Researcher: The target is a MerR family DNA-binding transcriptional regulator from Pseudomonadota, and the binder is an antibody Fv.

Target sequence: MRVKQIADALDISVDTVRYYTRIGLLVPNKSHNGYKYYRPADVTRLRFILSARALGFSVNDIKEILVTSSQTNAPCPTVRRLIEKRLKETEQRYQDMHELRERMRLATSEWQNKPDQPPTADTICHLIEGFTALKS

Starting design: VH: QITLKESGPTLVKPTQTLTLTCTFSGFSLSTDEEIVSWIRQPPGKALEWLASIDWKDNKRYNPSLKSRLTVTKDTSKNQVVLTMTNMDPVDTATYYCARDDAGIFDYWGQGTLVTVSS VL: DIQMTQSPSSLSTSVGDRVTITCRASQDIDIRLAWYQQKPGKAPKLLIYDATTLHSGVASRFSGSGSGTDFTFTISSLQPEDVATYFCQQAADFPYTFGQGTKLEIK

Modelled complex:
């Protein structure tokens, strides 16, 4: 398969296939004319890369998993460790975003009945500077 | 050796259509798996990617400008042509063509300054 | 669109000093980041791609690091010829977008 054929087979851009090739996650063969081509094993590998990315694994995580797998070791312990690490990071970001969303909901409610007001010498925007949740 | 060069008018009036030609050598948009992009830079401002065209004639456009942009190629002449309609003074910029390797621009033309004024 | 924010916007330092420029993406771009050097009246020159990889022929005093949203460009020992504007650029999603640039000057 040429680069466009493998990209189309997995419904991704040629740019994505070239990126994964450039960073060494995909290692295609070269023809005698110097063109890169991809085999059925490369399709399997690309499908794995896409699935792992969808689960939040980084490119570096995927490199580690693929190295473990190529050494005939079971990759499952490595995968479990990495997903637990990514989950911990994700839970912190979720908590931060949840708190932001709740502040935005409170601000929307508080500001619903407040009048527009021009800036003063001491105030740029009375809505923001008066917001109750920032004061608690 | 890969080279690209932009050519076209340096002065355009508001509402007119700009046509720029990129002539390149050292690669082919018919026999090689290559992509050419157009990028502009207003004086003293950030670069803005405009459009690309690949060896299969797939085209991509910056969504903010899509209605005004057309990119075409002539593979027998090693040329890519950018057309931009309804020019405005804010479109004054240096326009570059570049070889595009999955969003990495490794070879650039020298650029051509296009001024839009009455 | 993915927004790219560079810091600082300008920098003045001495020959031989270490220079650090940062770039932040508005969303995760993995390592799909490039750094360019641009001198006045010239086209940009690619220095670094995929966050850390030096382009062919680029001096080893240039380096890049980072992944995800936060990236750093470093000149280990500033040379007179390094006076330029430096841009980061994301290659993760269309439209490709550039940082506003960091103007580097010598005191």
């Amino acid at each position: 398969m040429r680069v466009k054929q493998i990209a189309d087979a997995l419904d991704i851009s040629v740019d994505t296939v070239r990126y994964y090739t450039r960073i060494g996650l995909l290692v295609p063969n070269k023809s005698h004319n110097g063109y890169k081509y991809y085999r059925p094993a490369d399709v399997t590998r690309l499908r794995f890369i896409l699935s792992a990315r969808a689960l939040g694994f980084s490119v570096n995580d995927i490199k580690e998993i693929l190295v473990t797998s190529s050494q005939t070791n079971a990759p499952c312990p490595t995968v479990r460790r990495l997903i637990e690490k990514r989950l911990k990071e994700t839970e912190q970001r979720y908590q931060d975003m949840h708190e932001l969303r709740e502040r935005m909901r409170l601000a929307t409610s508080e500001w619903q009945n407040k009048p527009d007001q021009p800036p003063t010498a001491d105030t740029i925007c009375h809505l923001i500077e008066g917001f109750t949740a920032l004061k608690s | 050796q890969i080279t690209l060069k932009e050519s076209g008018p340096t002065l355009v009036k508001p509402t007119q259509t700009l046509t720029l030609t990129c002539t390149f050598s050292g690669f082919s948009l018919s026999t090689d798996e290559e992509i050419v992009s157009w990028i502009r830079q207003p004086p003293g401002k950030a670069l803005e990617w405009l459009a690309s065209i690949d060896w299969k004639d797939n085209k991509r456009y910056n969504p903010s400008l899509k209605s005004r942009l057309t990119v075409t190629k002539d593979t027998s002449k090693n040329q890519v042509v950018l057309t931009m309609t309804n020019m405005d003074p804010v479109d004054t910029a240096t326009y570059y063509c570049a070889r595009d390797d999955a969003g990495i621009f490794d070879y650039w033309g020298q650029g051509t300054l296009v001024t839009v004024s009455s | 669109d993915i927004q790219m924010t560079q810091s600082p916007s300008s920098l003045s330092t001495s020959v031989g000093d270490r220079v650090t420029i940062t770039c932040r993406a508005s969303q995760d771009i993995d390592i799909r980041l490039a750094w360019y050097q641009q001198k006045p009246g010239k086209a940009p020159k690619l220095l670094i791609y995929d966050a850390t990889t030096l382009h062919s022929g680029v001096a080893s005093r240039f380096s890049g690091s980072g992944s995800g949203t936060d990236f750093t460009f470093t000149i280990s020992s500033l040379q007179p010829e390094d006076v330029a504007t430096y841009f980061c650029q994301q290659a993760a999603d269309f439209p490709y977008t550039f940082g506003q640039g960091t103007k580097l000057e010598i005191k």

What is the site like?

Modeller: It is largely helical, including target Lys4, Asp15, Arg18, Tyr19, Arg22 and Ile23. Everything I say about structures and binding comes from prediction rather than experiment. Binder residues are marked VH or VL, and numbering is sequential along each chain.

Researcher: The first step is VH D32Y, where the aspartate only grazes target Tyr35. Does it damage binding?

Modeller: It does; predicted binding suffers, so the starting design stays. The variant has no reliable pose, and that faint original contact doesn't explain the loss.

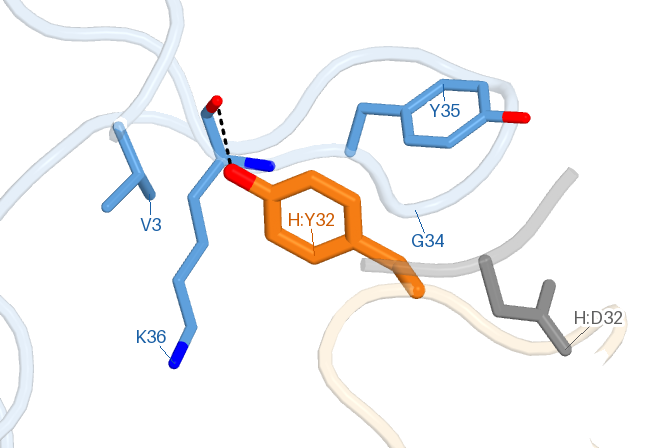
VH D32Y with target Val3, Tyr35 and Lys36, showing the old side chain in gray, the new one in orange and target residues in blue. Dashes in these pictures mark polar contacts in a single prediction; only those that persist from model to model count as bonds in the text.

Researcher: VH Trp55 rests against target Val3, Val14 and Arg18. Describe the change in affinity with VH W55T.

Modeller: Predicted affinity falls. The new pose is uncertain, but threonine is probably too small to cover the surface that the tryptophan ring does.

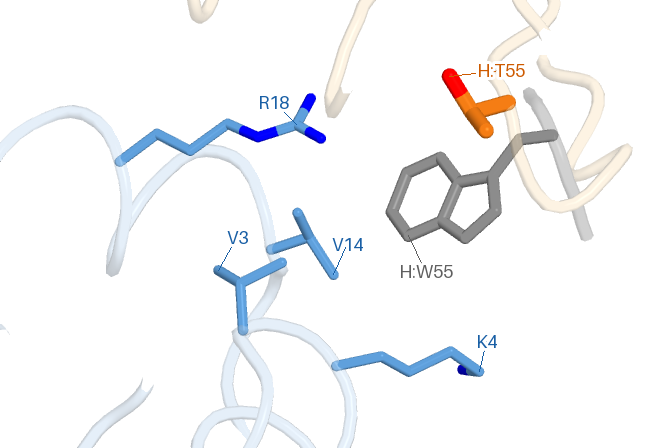
VH W55T with target Val3, Lys4, Val14 and Arg18.

Researcher: VL Asp50 forms a salt bridge with target Arg22 and touches Ile23, while VL Phe94 skims target Asp15. What does VL D50G+F94Y do to affinity?

Modeller: Reduces it sharply in the prediction, with no dependable pose. Losing the salt bridge is a plausible cause, though this step can't separate the two substitutions.

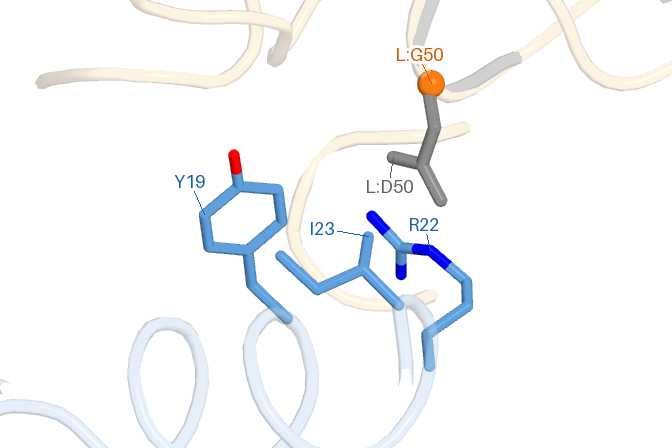
VL D50G, overlaid on the earlier design's pose, with target Tyr19, Arg22 and Ile23.

Researcher: VH Ile35 brushes target Asp15 and Arg18, and VH Lys56 lies against target Lys4. Does VH I35K+K56E reduce affinity?

Modeller: No, it raises predicted affinity, and both substitutions carry forward. VH Lys35 forms a salt bridge with target Asp15, which VH Arg60 gives up, and VH Glu56 still lies against target Lys4. Target Arg18 gains a salt bridge with VH Asp101 and loses contact with VH Trp55. Better charge matching probably helps, since one substitution offers a base to an acid and the other removes a lysine facing a lysine. Neither can be credited alone.

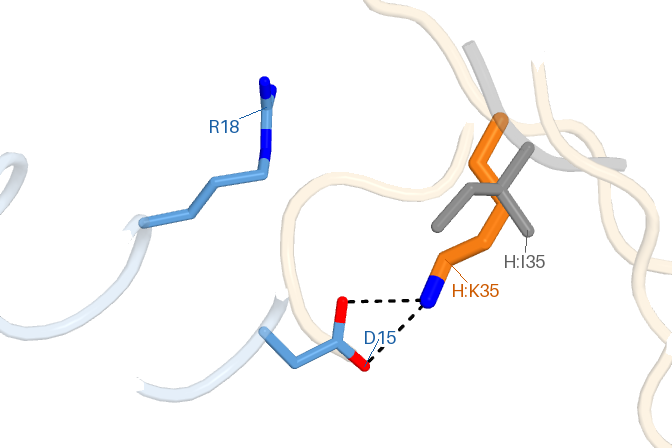
VH I35K with target Asp15 and Arg18.

Researcher: In the best design so far, VL Asp50 still pairs with target Arg22 and touches Ile23. Is VL D50S an improvement?

Modeller: No, a large predicted regression, with no trustworthy pose. Serine is small and polar but uncharged, which suggests that the negative charge facing target Arg22 matters.

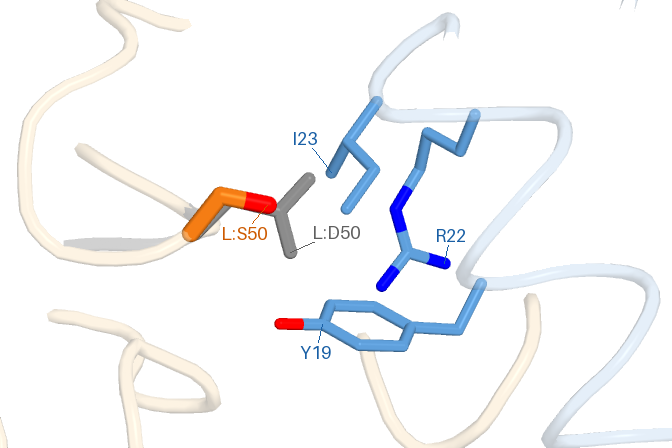
VL D50S, overlaid on the earlier design's pose, with target Tyr19, Arg22 and Ile23.

Researcher: VL D50I puts a hydrophobic side chain in that same spot by target Arg22 and Ile23. Assess whether it damages binding.

Modeller: It does; modelled binding suffers badly, and the binder can't be placed with confidence. Any hydrophobic contact isoleucine might offer apparently can't replace the salt bridge. Glycine, serine and isoleucine all lack the carboxylate.

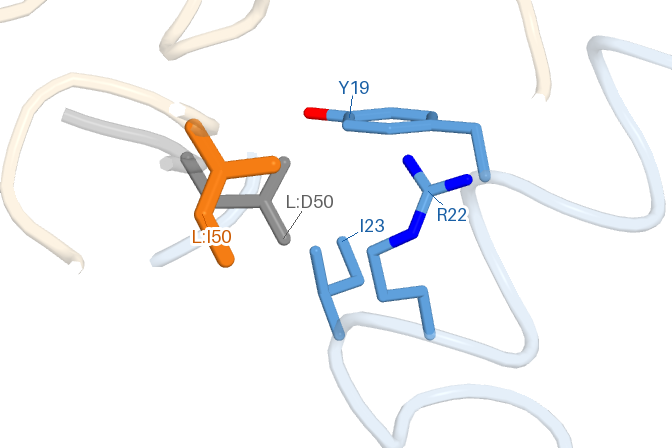
VL D50I with target Tyr19, Arg22 and Ile23.

Researcher: VL Arg32 lies against target Tyr19. How does affinity change with VL R32Y?

Modeller: Predicted affinity falls steeply, leaving no reliable pose to inspect. Perhaps a rigid ring can't settle against target Tyr19 as the long, flexible arginine does.

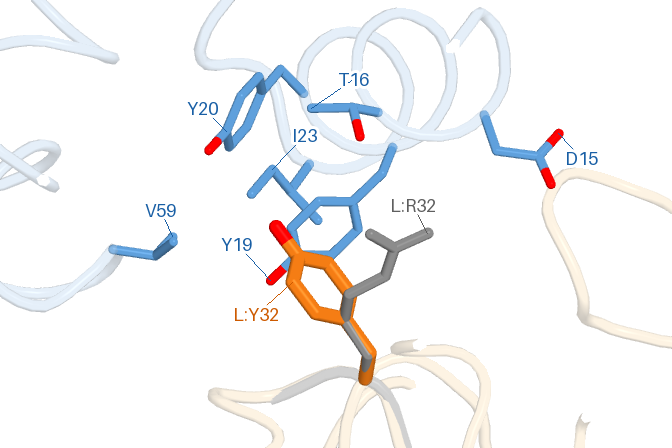
VL R32Y, overlaid on the earlier design's pose, with target residues including Asp15, Tyr19 and Tyr20.

Researcher: VH Asp101 makes salt bridges with target Arg18 and Arg22, plus a backbone hydrogen bond to the latter. VH Ala102 sits against target Asp15. What does VH D101L+A102E do to affinity?

Modeller: Lowers it greatly in the prediction, and the pose is unresolved. Leucine can't form those salt bridges, and glutamate would bring a negative charge up to target Asp15. Either or both could be responsible.

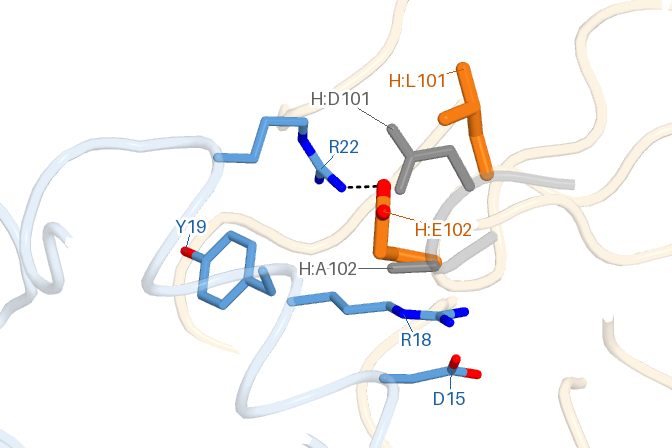
VH D101L+A102E with target Asp15, Arg18, Tyr19 and Arg22.

Researcher: VH Asn58 has only a glancing contact with target Lys4. Does VH N58K reduce affinity?

Modeller: No, computed affinity rises, and the substitution joins the best design so far. VH Lys58 makes no consistent contact with the target, so the contacts don't explain the gain.

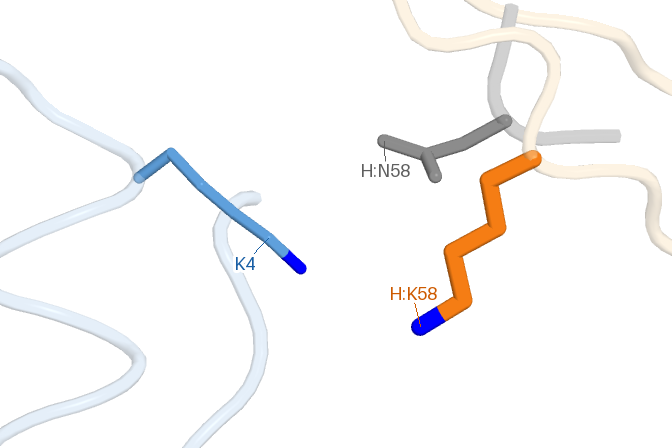
VH N58K with target Lys4.

Researcher: On this new background, VL Arg32 still leans on target Tyr19. Does VL R32Y improve binding here?

Modeller: No, it is again a large predicted regression without a dependable pose. The same result on two backgrounds suggests that arginine fits this spot much better than tyrosine, though it doesn't tell shape from charge.

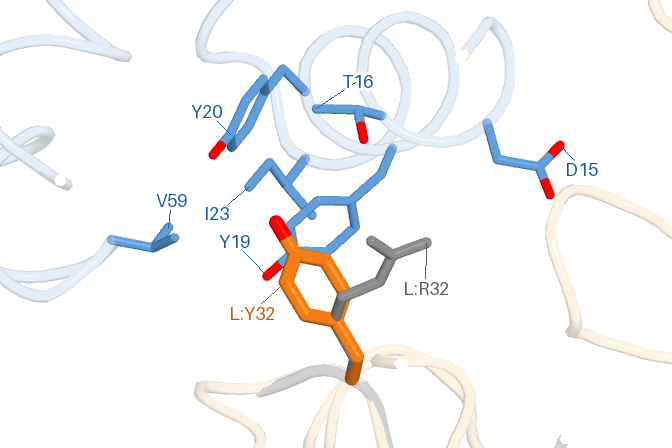
VL R32Y, superposed on the earlier design's pose, with target residues including Tyr19, Ile23 and Val59.

Researcher: VH Ile104 just reaches target Arg22. Does VH I104E damage binding?

Modeller: It does; predicted binding suffers. VH Glu104 forms a salt bridge with target Arg22, but VH Trp55 loses contact with target Val3. That arginine already pairs with VH Asp101 and VL Asp50, so another acid may crowd like charges together, or fail to repay the cost of shedding its water.

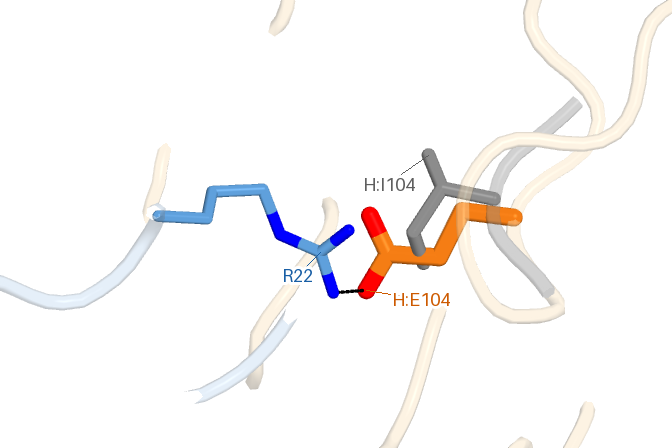
VH I104E with target Arg22.

Researcher: VH Glu33 has a salt bridge with target Arg2, and VL Ile31 nestles against target Tyr19 and Val59. Describe the effect of VH E33R + VL I31T.

Modeller: Predicted affinity drops a long way, with no clear pose. Reversing the charge probably repels target Arg2, while threonine offers less hydrophobic surface than isoleucine. Their shares of the loss are unknown.

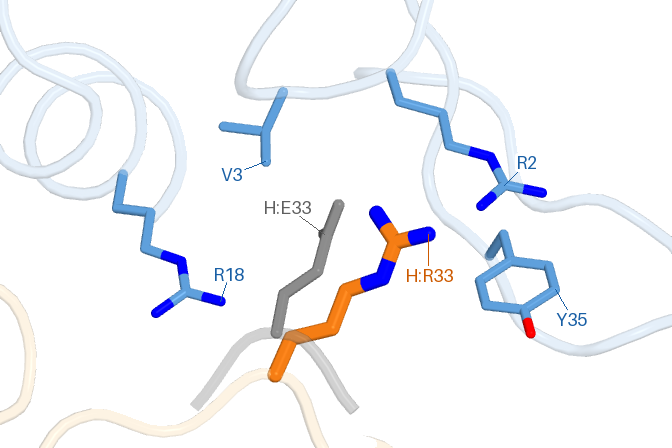
VH E33R with target Arg2, Val3, Arg18 and Tyr35.

Researcher: VH Ala102 sits against target Asp15. What does VH A102Q do to affinity?

Modeller: Cuts it severely in the prediction. The glutamine touches target Asp15, Arg18, Tyr19 and Arg22, and hydrogen bonds to the backbone of that tyrosine. However, VH Trp55 loses target Val3, and VL Tyr96 loses its hydrogen bond to target Asp15. The larger side chain probably crowds a tight space and shifts the interface, which would also fit the earlier variant with glutamate here.

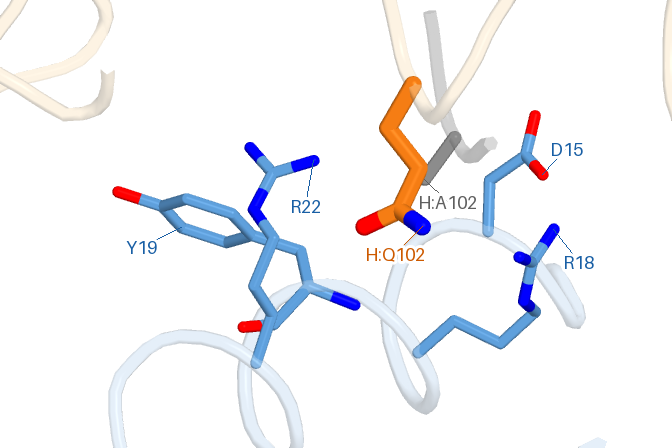
VH A102Q with target Asp15, Arg18, Tyr19 and Arg22.

Researcher: VH Thr31 now only grazes target Tyr35. Does VH T31E reduce affinity?

Modeller: No, it raises predicted affinity and is kept. VH Glu31 has no persistent target contact itself. Elsewhere, VH Asp32 now meets target Val3, VH Trp55 meets target Lys4 and VH Ala102 meets target Arg18, while VL Tyr96 loses its hydrogen bond to target Asp15. The benefit may be indirect, through a small shift in pose or longer-range attraction to this basic site.

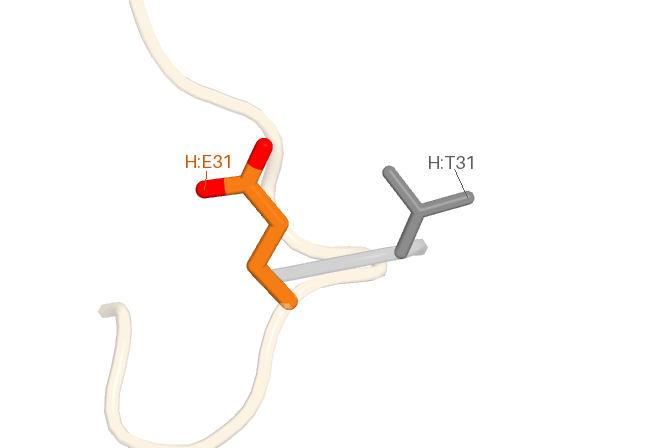
VH T31E, with the old binder overlaid on the new pose and no target residue near enough to be drawn.

Researcher: VH Lys35 pairs with target Asp15, and the framework residue VL Tyr49 rests on target Arg22. Is VH K35S + VL Y49R an improvement?

Modeller: No, a large predicted regression. VH Ser35 makes no lasting target contact, and VL Arg49 presses a positive charge against target Arg22. Contacts appear elsewhere, including a salt bridge from VH Glu33 to target Arg18. But VH Asp32 loses target Val3, and target Lys4 loses both its contact with VH Trp55 and a salt bridge with VH Glu56. The missing lysine and the charge repulsion could both contribute.

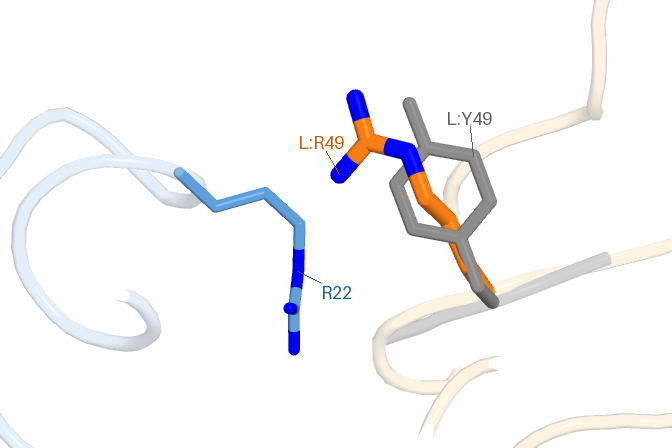
VL Y49R with target Arg22.

Researcher: With VH Lys35 still paired to target Asp15, VL Ile31 lightly touches target Tyr19, Ile23, Val59 and Asn60. Assess whether VH K35V + VL I31L damages binding.

Modeller: It does; computed binding suffers. VH Val35 only brushes target Arg18. VL Leu31 fits against target Tyr19 and Val59, with a backbone hydrogen bond to the tyrosine. New salt bridges join VH Glu33 to target Arg18 and VL Asp28 to target Arg53, but the same contacts with target Val3 and Lys4 disappear as in the previous step. Both variants lack VH Lys35, which points to its salt bridge without isolating it.

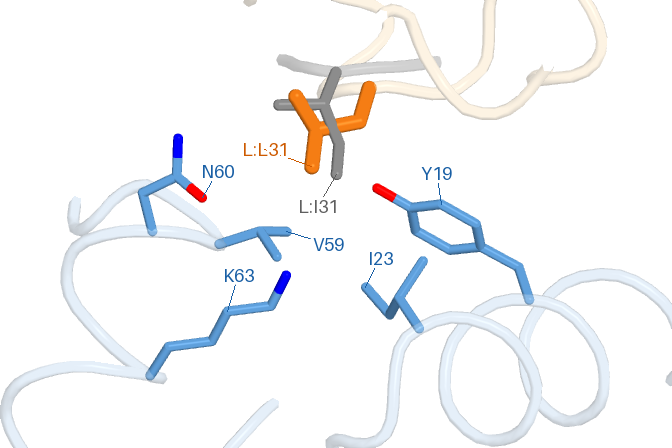
VL I31L with target residues including Tyr19, Ile23, Val59 and Asn60.

Researcher: Which design is best overall?

Modeller: The one carrying VH T31E+I35K+K56E+N58K, with VL unchanged. It is predicted to bind far better than the start, and confidence in its modelled interface is moderate.

Final design: VH: QITLKESGPTLVKPTQTLTLTCTFSGFSLSEDEEKVSWIRQPPGKALEWLASIDWEDKKRYNPSLKSRLTVTKDTSKNQVVLTMTNMDPVDTATYYCARDDAGIFDYWGQGTLVTVSS VL: DIQMTQSPSSLSTSVGDRVTITCRASQDIDIRLAWYQQKPGKAPKLLIYDATTLHSGVASRFSGSGSGTDFTFTISSLQPEDVATYFCQQAADFPYTFGQGTKLEIK

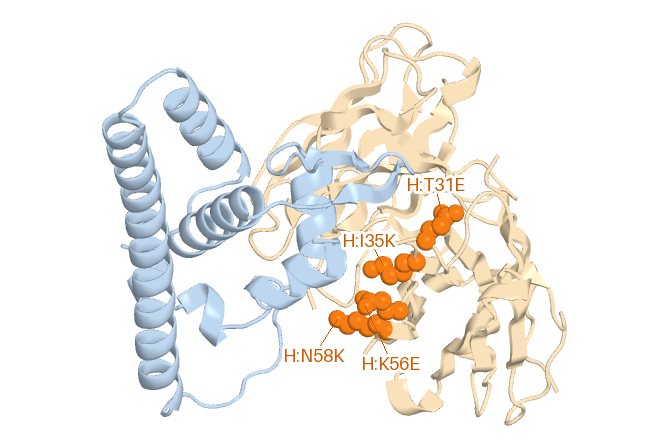
The whole final complex, with the target in pale blue, the binder in pale orange and the side chains that differ from the start as orange spheres.

Researcher: What does this target want from a binder?

Modeller: The predictions favor acids facing its basic residues. VL Asp50, paired with target Arg22, has the clearest support. VH Asp101 bridges target Arg18 and Arg22, and VH Glu56 pairs with target Lys4. Target Asp15 takes the opposite charge, from VH Lys35. The evidence for those three VH positions comes from combined substitutions. In the final model, further salt bridges link VH Asp32 to target Arg2, VH Glu33 to target Lys36 and VL Asp30 to target Arg53.

For shape, they favor the large aromatic VH Trp55 against target Lys4 and Val14, the small VH Ala102 by target Asp15 and Arg18, and the long VL Arg32 along target Tyr19. VL Tyr49 supplies a neutral ring beside target Arg22. VH Glu31 and VH Lys58 are also preferred, although neither holds a steady contact.

They argue against removing the charge at VL Asp50, shrinking VH Trp55, enlarging VH Ala102 or swapping VL Arg32 for tyrosine, and probably against facing the target's arginines with more arginine. Extra contacts are no guarantee either: even a new salt bridge to the already paired target Arg22 comes with weaker predicted binding.